# Exploring a minibinder interface with a Nocardioides sigma factor

The target is an ECF-subfamily RNA polymerase sigma-70 factor from Nocardioides, possibly just one domain of it. Its site is mostly helical, with a short loop, and mixes hydrophobic and charged side chains.

Target sequence: MKIAERASTLYDAAGVEAYGLAVAVTGDPARAEQALVQGLRRVVGERGPSSPADDGLRLMAAVCDVLVDGDPARRSIVASLLMTRLAFCRTDAAAILGVGSREVVELVVAGLRDVQELRRSA

Starting minibinder, 66 residues: SKEEQEETYRQAHEFSDEQLDRLEEYRKEFLNKSPEEQKEFIEELMNGDDDFVRTVGKIFKILSED

Folding the sequences together gives this model.
Amino acid sequence: MKIAERASTLYDAAGVEAYGLAVAVTGDPARAEQALVQGLRRVVGERGPSSPADDGLRLMAAVCDVLVDGDPARRSIVASLLMTRLAFCRTDAAAILGVGSREVVELVVAGLRDVQELRRSA
Amino acid sequence: SKEEQEETYRQAHEFSDEQLDRLEEYRKEFLNKSPEEQKEFIEELMNGDDDFVRTVGKIFKILSED
Repeated sequence: MKIAERASTLYDAAGVEAYGLAVAVTGDPARAEQALVQGLRRVVGERGPSSPADDGLRLMAAVCDVLVDGDPARRSIVASLLMTRLAFCRTDAAAILGVGSREVVELVVAGLRDVQELRRSA
Repeated sequence: SKEEQEETYRQAHEFSDEQLDRLEEYRKEFLNKSPEEQKEFIEELMNGDDDFVRTVGKIFKILSED
């Protein structure tokens, strides 16, 4: 399978959702696009299962990693957006962030203040 | 349900800074409980007289599912 076809498949699985999260976090469509592109590049090079559900989680995790690597303070707002805006369950949000269930609860609660500010700024 | 979950989060997004501070204290209490005690705690909060307290209970219920 060619790289371009793999990237298209990954984008179809969760690209719109990952981009939307990145826009909310960065406040900048250009930075959001860069995060999405970097996330795609990370996952395209990985080996492993490629169901649509797995692809979606892997792309989302890669994009969230890009966002948090650039600014670790983003972890809480990312957790809150995953659950409150994108409706991921706690287990999937934990897997996306690479954290345990207790930490997801801490992050989601802590991030509500930041999500509230985003809603006011929109 | 999804509708209830969306409404719960909508209410949470309207919390004042004081309410968010209170939510943090409830979170600490919640996380110090066993799973069985957490279920009981959620029910107590959801049956409270205060809209804020009931919403906190719903948040913890959502966060405990799965």

The site spans target Met83 to Thr91 and Arg102 to Arg119; all residues named here with numbers up to 66 belong to the binder. Every structure and outcome below comes from computational prediction and assessment of the interface, not from measurement. Each candidate is made from, and compared with, the best design so far, called the reference.

## 1. Arg27Trp

What does Arg27Trp do in binder helix 2?

Result: It is predicted to be strongly deleterious. Arg27 lies against target Val105, Glu106 and Val109 and forms a salt bridge with Glu106. Tryptophan removes the charge and adds a rigid ring. Either might matter, but the candidate cannot be placed reliably on the target.

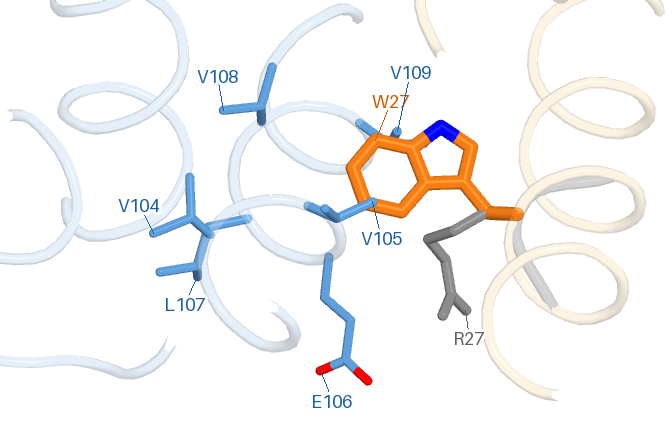
Arg27Trp laid onto the reference pose, with the old side chain gray, the new one orange and target Val104 through Val109 blue. Here and below, any dashes link polar atoms that lie close in one sampled model; a bond that most other predictions lack is treated as absent in the text.

## 2. Leu63Phe

How does the aromatic substitution Leu63Phe fare in helix 4?

Result: The modelled interface deteriorates. Leu63 nestles against target Met83, Val105 and Val108, while its backbone hydrogen-bonds to Arg90. The new contacts are uncertain, but a flat ring may fit this patch less well than branched leucine.

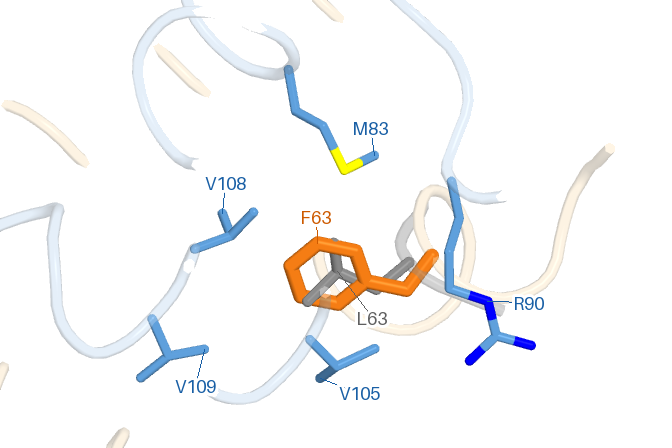
Leu63Phe with target Met83, Arg90, Val105 and Val108.

## 3. Glu24Trp

What happens with Glu24Trp, at the edge of the interface?

Result: The predicted effect is strongly negative. Glu24 only grazes target Val109, and no dependable arrangement emerges with tryptophan, so the contacts do not explain so large a change.

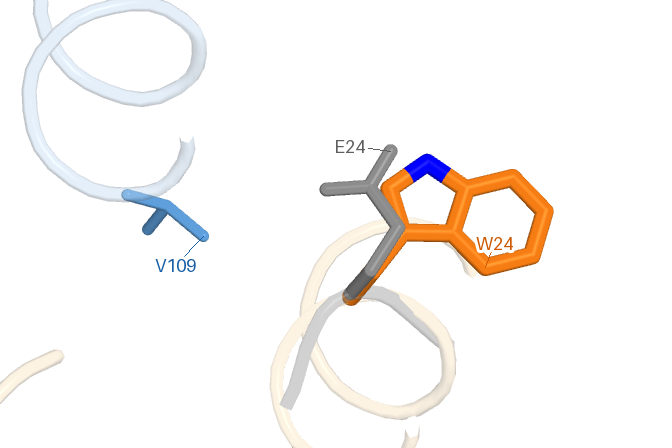
Glu24Trp laid onto the reference pose beside target Val109.

## 4. Phe15Arg/Leu63Trp

What follows from Phe15Arg/Leu63Trp, in a binder loop and helix 4?

Result: This candidate is expected to be a much weaker binder. Its placement is uncertain. In the reference, the Phe15 backbone hydrogen-bonds to target Gln116. Tryptophan may crowd the patch Leu63 occupies, echoing candidate 2, but the loop substitution could also contribute.

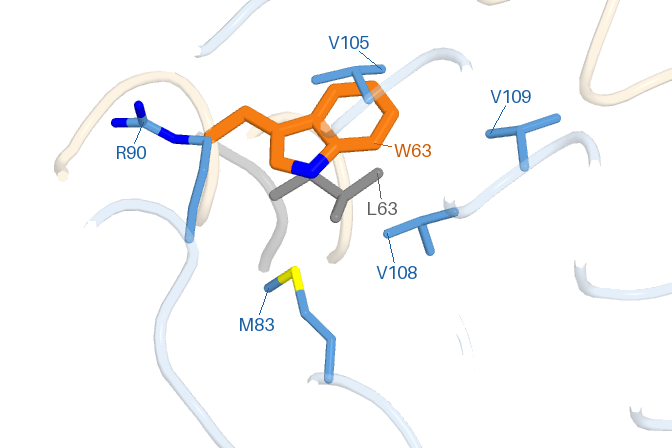
Leu63Trp laid onto the reference pose near target Met83, Val105 and Val108.

## 5. Asp17Ile/Leu31Val

How does helix 2 respond to Asp17Ile/Leu31Val?

Result: The pair is expected to reduce affinity sharply. Isoleucine cannot keep the salt bridge from Asp17 to target Arg113, and valine may fall short of target Arg102, Val105 and Glu106, which Leu31 touches. The new geometry is unreliable, and the effects cannot be separated.

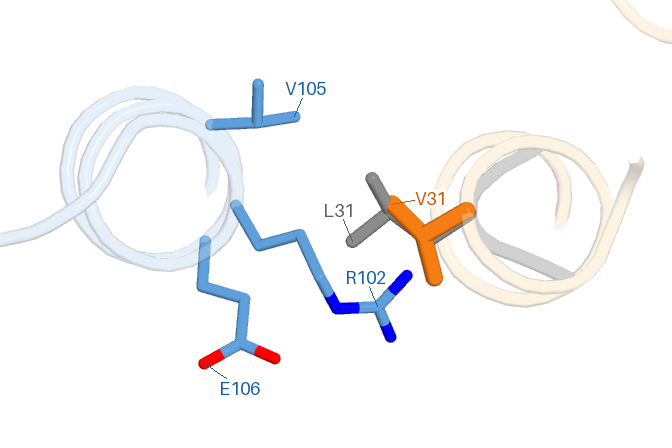
Leu31Val laid onto the reference pose near target Arg102, Val105 and Glu106.

## 6. Leu23Phe/Glu24Asp

What comes of Leu23Phe/Glu24Asp, which changes size while preserving charge?

Result: The predicted effect is negative. Leu23 rests on target Val109, which Glu24 just brushes. No trustworthy binding mode emerges; the ring may fit poorly, or aspartate may destabilize the helix.

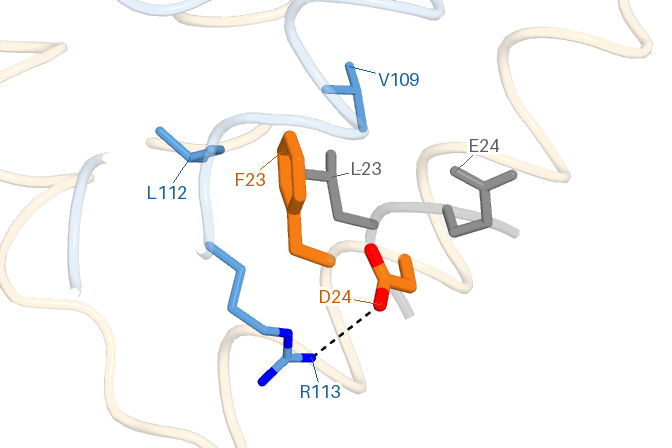
Leu23Phe/Glu24Asp with target Val109, Leu112 and Arg113.

## 7. His13Leu

What does His13Leu do in helix 1?

Result: It is predicted to be beneficial, and this candidate replaces the starting design as the reference. His13 touches target Thr84, Val115 and Arg119. Leucine lies against Val115, Gln116 and Arg119, keeping the backbone hydrogen bond to Gln116. A nonpolar side chain probably suits the valine and the carbon stems of its neighbors. Elsewhere, binder Lys2 now meets target Ala87, and Gln5 hydrogen-bonds to the target backbone at Met83 and Phe88.

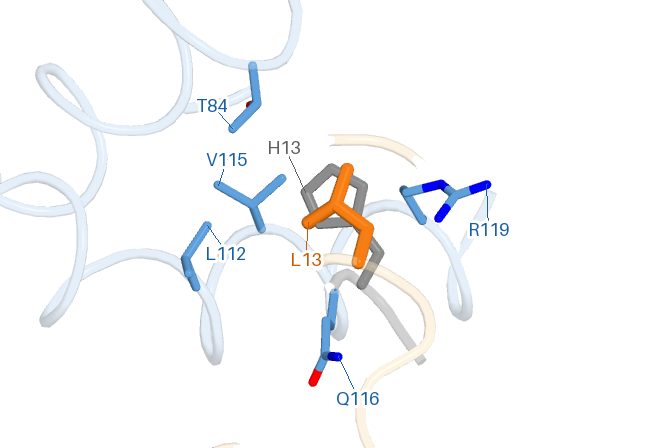
His13Leu with target Thr84, Val115, Gln116 and Arg119.

## 8. Gln5Asn/Tyr9Ile

How do the smaller side chains of Gln5Asn/Tyr9Ile fare in helix 1?

Result: The modelled interface improves, and both substitutions carry forward. Asn5 gives up the hydrogen bonds of Gln5 and its contact with target Ala87. Whereas Tyr9 reaches target Met83, Thr84 and Val108, Ile9 reaches only Thr84. Lys2 also leaves Ala87, while binder Asp66 gains a salt bridge with target Arg90. That bridge may compensate, but the local contacts do not explain the gain.

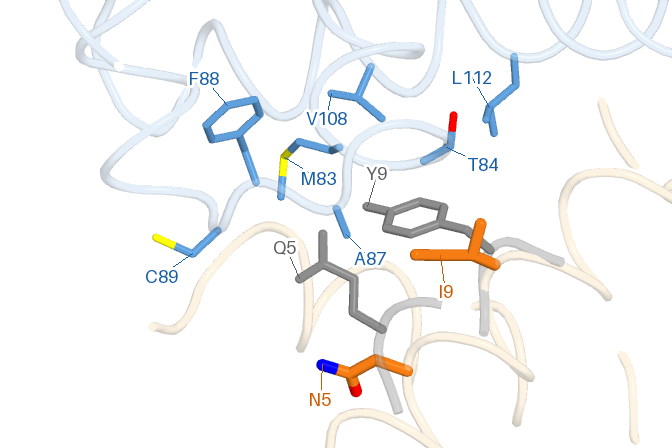
Gln5Asn/Tyr9Ile with target Met83, Thr84, Ala87, Phe88 and Val108.

## 9. Leu20Tyr

What happens when Leu20Tyr brings a ring and hydroxyl to helix 2?

Result: A much weaker binder is expected. Tyrosine keeps leucine's contacts with target Leu112 and Arg113 and adds packing and a hydrogen bond to Gln116. However, binder Ala12 loses its backbone hydrogen bond to Gln116, and Asp17 loses its salt bridge with Arg113. The larger residue seems to gain contacts at its neighbors' expense.

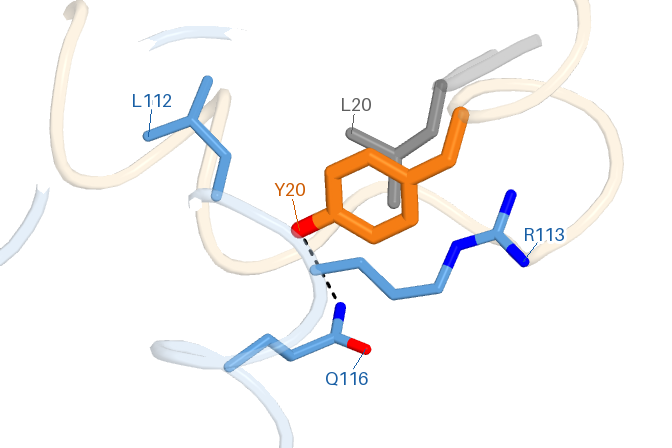
Leu20Tyr with target Leu112, Arg113 and Gln116.

## 10. Asp17Ser/Leu23Ala

What is the effect of shortening side chains with Asp17Ser/Leu23Ala?

Result: The modelled interface deteriorates severely. Serine lacks the charge that pairs Asp17 with target Arg113, and alanine offers target Val109 less surface than Leu23. Either loss could matter, though the candidate's position is too uncertain to tell.

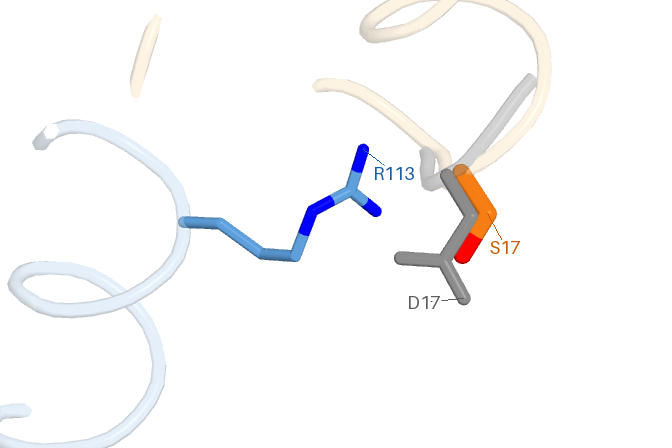
Asp17Ser laid onto the reference pose beside target Arg113.

## 11. Lys61Leu

How does removing a charge from helix 4 with Lys61Leu play out?

Result: It is predicted to be neutral and is not kept. Neither side chain makes lasting contact with the target, which probably explains the indifference.

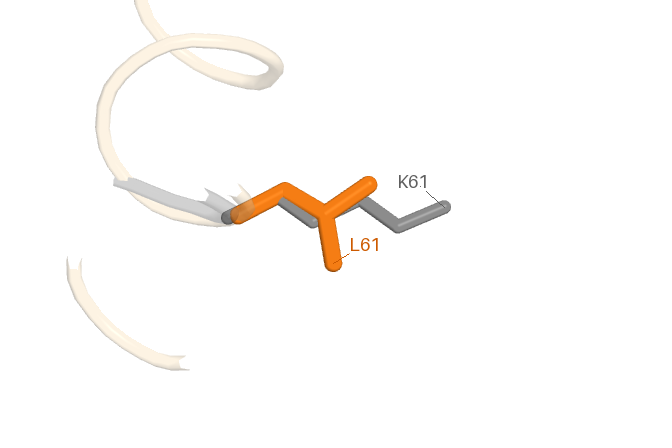
Lys61Leu, with no target residue near enough to draw.

## 12. Glu14Leu

What about removing a charge from helix 1 with Glu14Leu?

Result: The substitution is expected to reduce affinity. Glu14 skims target Gln116 and Arg119, while leucine skims only Gln116. A loose attraction to the arginine may be lost, although such faint contacts are thin evidence.

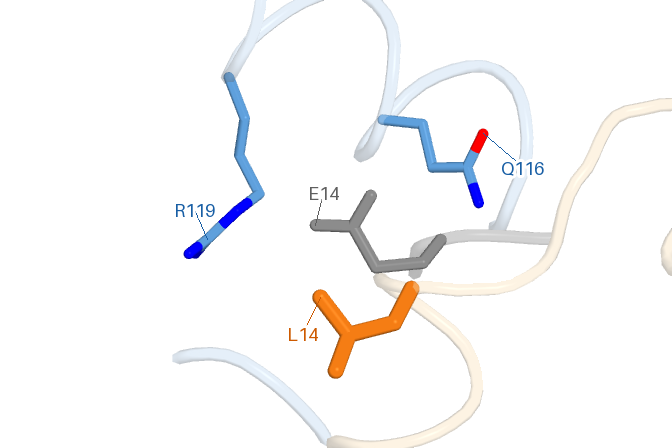
Glu14Leu with target Gln116 and Arg119.

## 13. Asp17Glu/Glu43Lys

What does Asp17Glu/Glu43Lys do by lengthening one acid and reversing a charge in helix 3?

Result: It is predicted to be strongly deleterious. Glu17 retains the salt bridge with target Arg113, and position 43 has no persistent target contact before or after. The contacts leave this outcome unexplained.

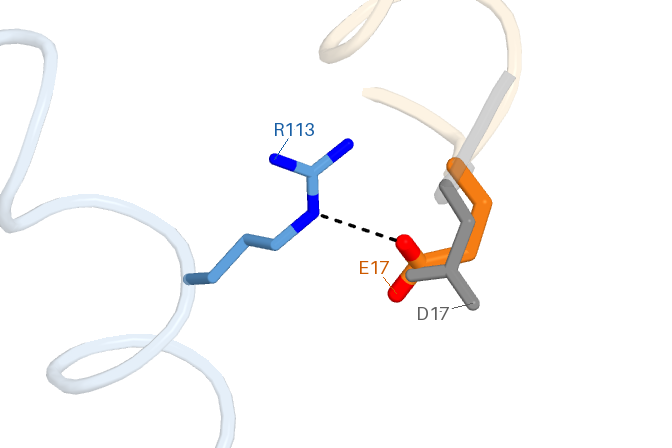
Asp17Glu beside target Arg113.

## 14. Asn5Gln/Ile9Phe

How do the larger side chains of Asn5Gln/Ile9Phe fare in helix 1?

Result: This candidate is expected to be a stronger binder and becomes the reference. Unlike Asn5, Gln5 touches target Ala87 and hydrogen-bonds to the backbone of Met83 and Phe88, plausibly thanks to its extra length. Phe9 extends beyond target Thr84 to hydrophobic Met83 and Val108, as tyrosine does but without a hydroxyl to accommodate. Binder Lys2 and Glu6 also gain contact with Ala87, while Ala12 loses its bond to Gln116. Neither substitution can be credited alone.

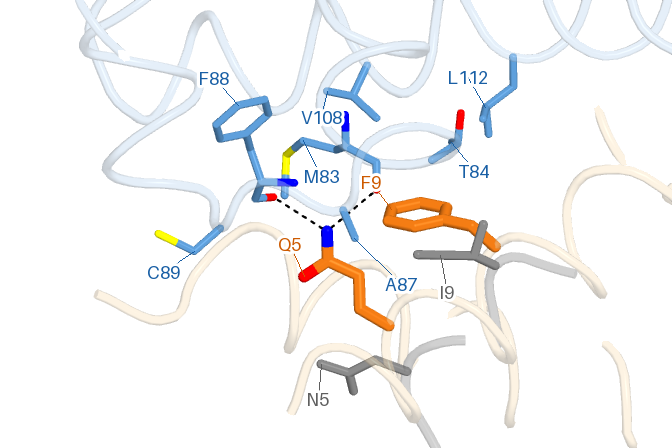
Asn5Gln/Ile9Phe with target Met83, Thr84, Ala87, Phe88 and Val108.

## 15. Phe60Trp/Leu63Gln

How does helix 4 respond to Phe60Trp/Leu63Gln?

Result: The predicted effect is large and negative. Trp60 loses the faint contact of Phe60 with target Val109. Gln63 keeps target Val105 but leaves Met83 and Val108, instead touching Arg102 and hydrogen-bonding to its backbone. Helix 1 contacts shift too: Gln5 loses its hydrogen bonds, Lys2 leaves target Ala87, both meet Cys89, and Leu13 reaches Thr84. A polar residue at 63 probably suits the hydrophobic patch poorly, though Trp60 may share responsibility.

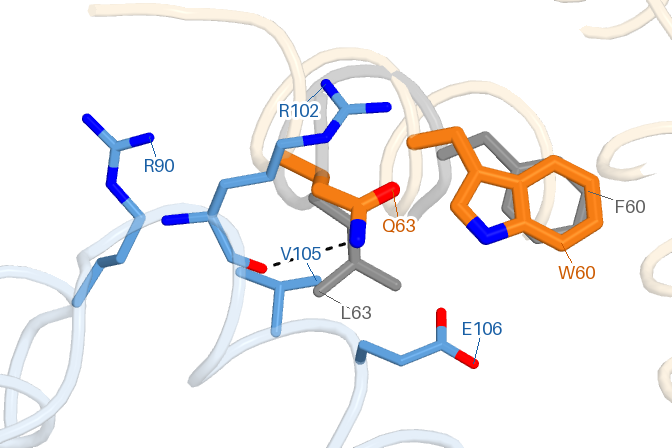
Phe60Trp/Leu63Gln near target Arg90, Arg102, Val105 and Glu106, with the old binder laid onto the new pose.

## 16. Arg27Ala/Phe30Tyr

What follows from Arg27Ala/Phe30Tyr in helix 2?

Result: Predicted affinity is about the same, so the reference stands. In this reference, Arg27 touches target Glu106 and Val109 without its original salt bridge. Ala27 keeps Val109, Tyr30 rests on Val105 as Phe30 does, and binder Glu24 gains a salt bridge with target Arg113. This suggests that bulk matters more than lost charge in candidate 1, although the backgrounds differ.

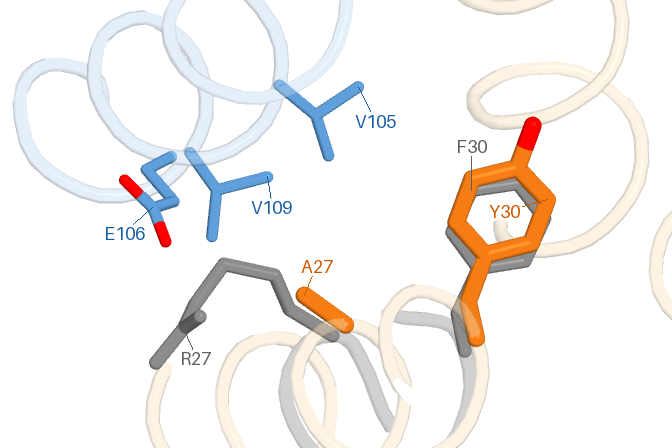
Arg27Ala/Phe30Tyr with target Val105, Glu106 and Val109.

## 17. Glu14Leu/Asp17Asn

What happens when Glu14Leu/Asp17Asn replaces two acids?

Result: The pair is predicted to be neutral and is not adopted. Asn17 exchanges the salt bridge with target Arg113 for a hydrogen bond, which may suffice. Position 14 brushes target Gln116 either way. Glu14 no longer reaches Arg119 in this reference, perhaps explaining the contrast with candidate 12, though Asn17 could also offset a cost.

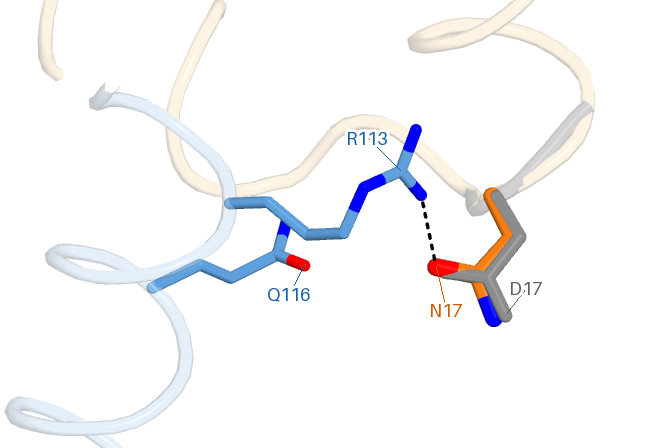
Asp17Asn with target Arg113 and Gln116.

## 18. Leu13Met/Leu23Met

How do the more flexible side chains of Leu13Met/Leu23Met fare?

Result: The modelled interface is about as good as before, and the leucines stay. Met13 preserves the contacts with target Val115, Gln116 and Arg119, Met23 still meets Val109, and binder Phe9 additionally touches target Leu112. Both positions seem to accept a nonpolar residue of similar size.

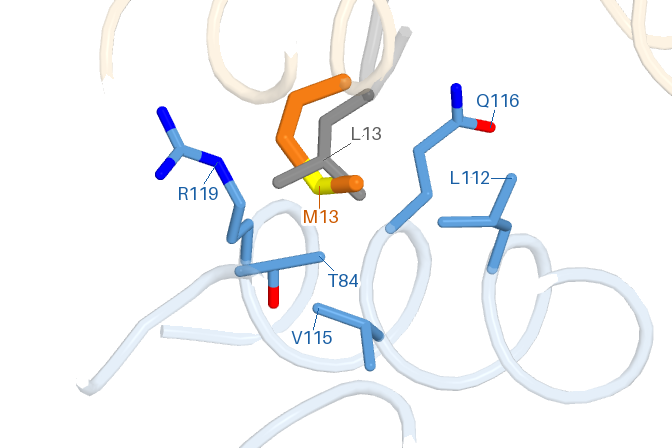
Leu13Met with target Leu112, Val115, Gln116 and Arg119.

## 19. Phe15Thr/Leu31Lys

What comes of introducing polar residues with Phe15Thr/Leu31Lys?

Result: The pair is expected to reduce affinity greatly and is set aside. No reliable complex emerges. Lysine would put a positive charge beside target Arg102, where Leu31 packs, and threonine might reshape the loop whose backbone bonds to target Gln116. Either could be responsible.

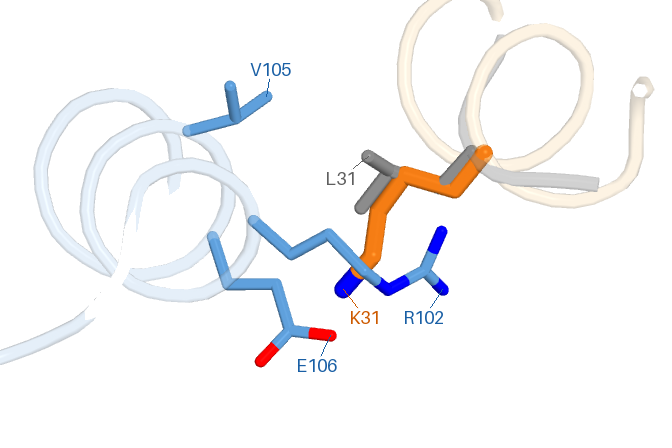
Leu31Lys laid onto the reference pose near target Arg102, Val105 and Glu106.

## The resulting design

Candidate 14 is the best overall and is expected to be a much stronger binder than the start, with a confidently predicted interface. Because position 5 returns to glutamine, its net substitutions are Tyr9Phe/His13Leu.

Final sequence: SKEEQEETFRQALEFSDEQLDRLEEYRKEFLNKSPEEQKEFIEELMNGDDDFVRTVGKIFKILSED

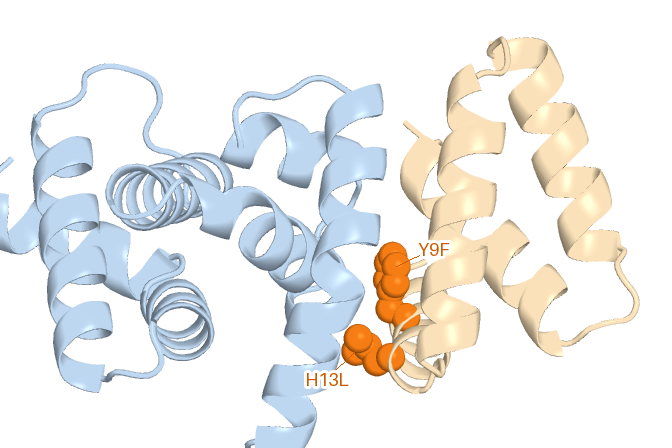
The whole final complex, with the target pale blue, the binder pale orange and the Tyr9Phe/His13Leu side chains as orange spheres.

## What this target wants from a binder

The predictions favor well-fitted nonpolar side chains along the target's helices. Binder Phe9 covers target Met83, Thr84 and Val108, while leucine or methionine suits position 13 against Val115 and position 23 against Val109. Leucine is favored at 20 beside target Arg113 and at 63 against Met83, Val105 and Val108. An aromatic residue at 30 and Leu31 cover the area around Val105.

Polar contacts frame this surface. Binder Gln5 reaches the target backbone at Met83 and Phe88, and the backbone at 13 and 15 bonds to target Gln116. Asp17 and Asp21 pair with target Arg113, and Asp66 with Arg90; asparagine also appears tolerable at 17.

The predictions disfavor the aromatic replacements tried at 20, 24, 27 and 63, even where, as at 20, the ring adds contacts. With less certainty, since these substitutions come in pairs, they also argue against replacing Phe15 or Leu31, using isoleucine, serine or glutamate at 17, markedly resizing Leu23, or making position 63 polar.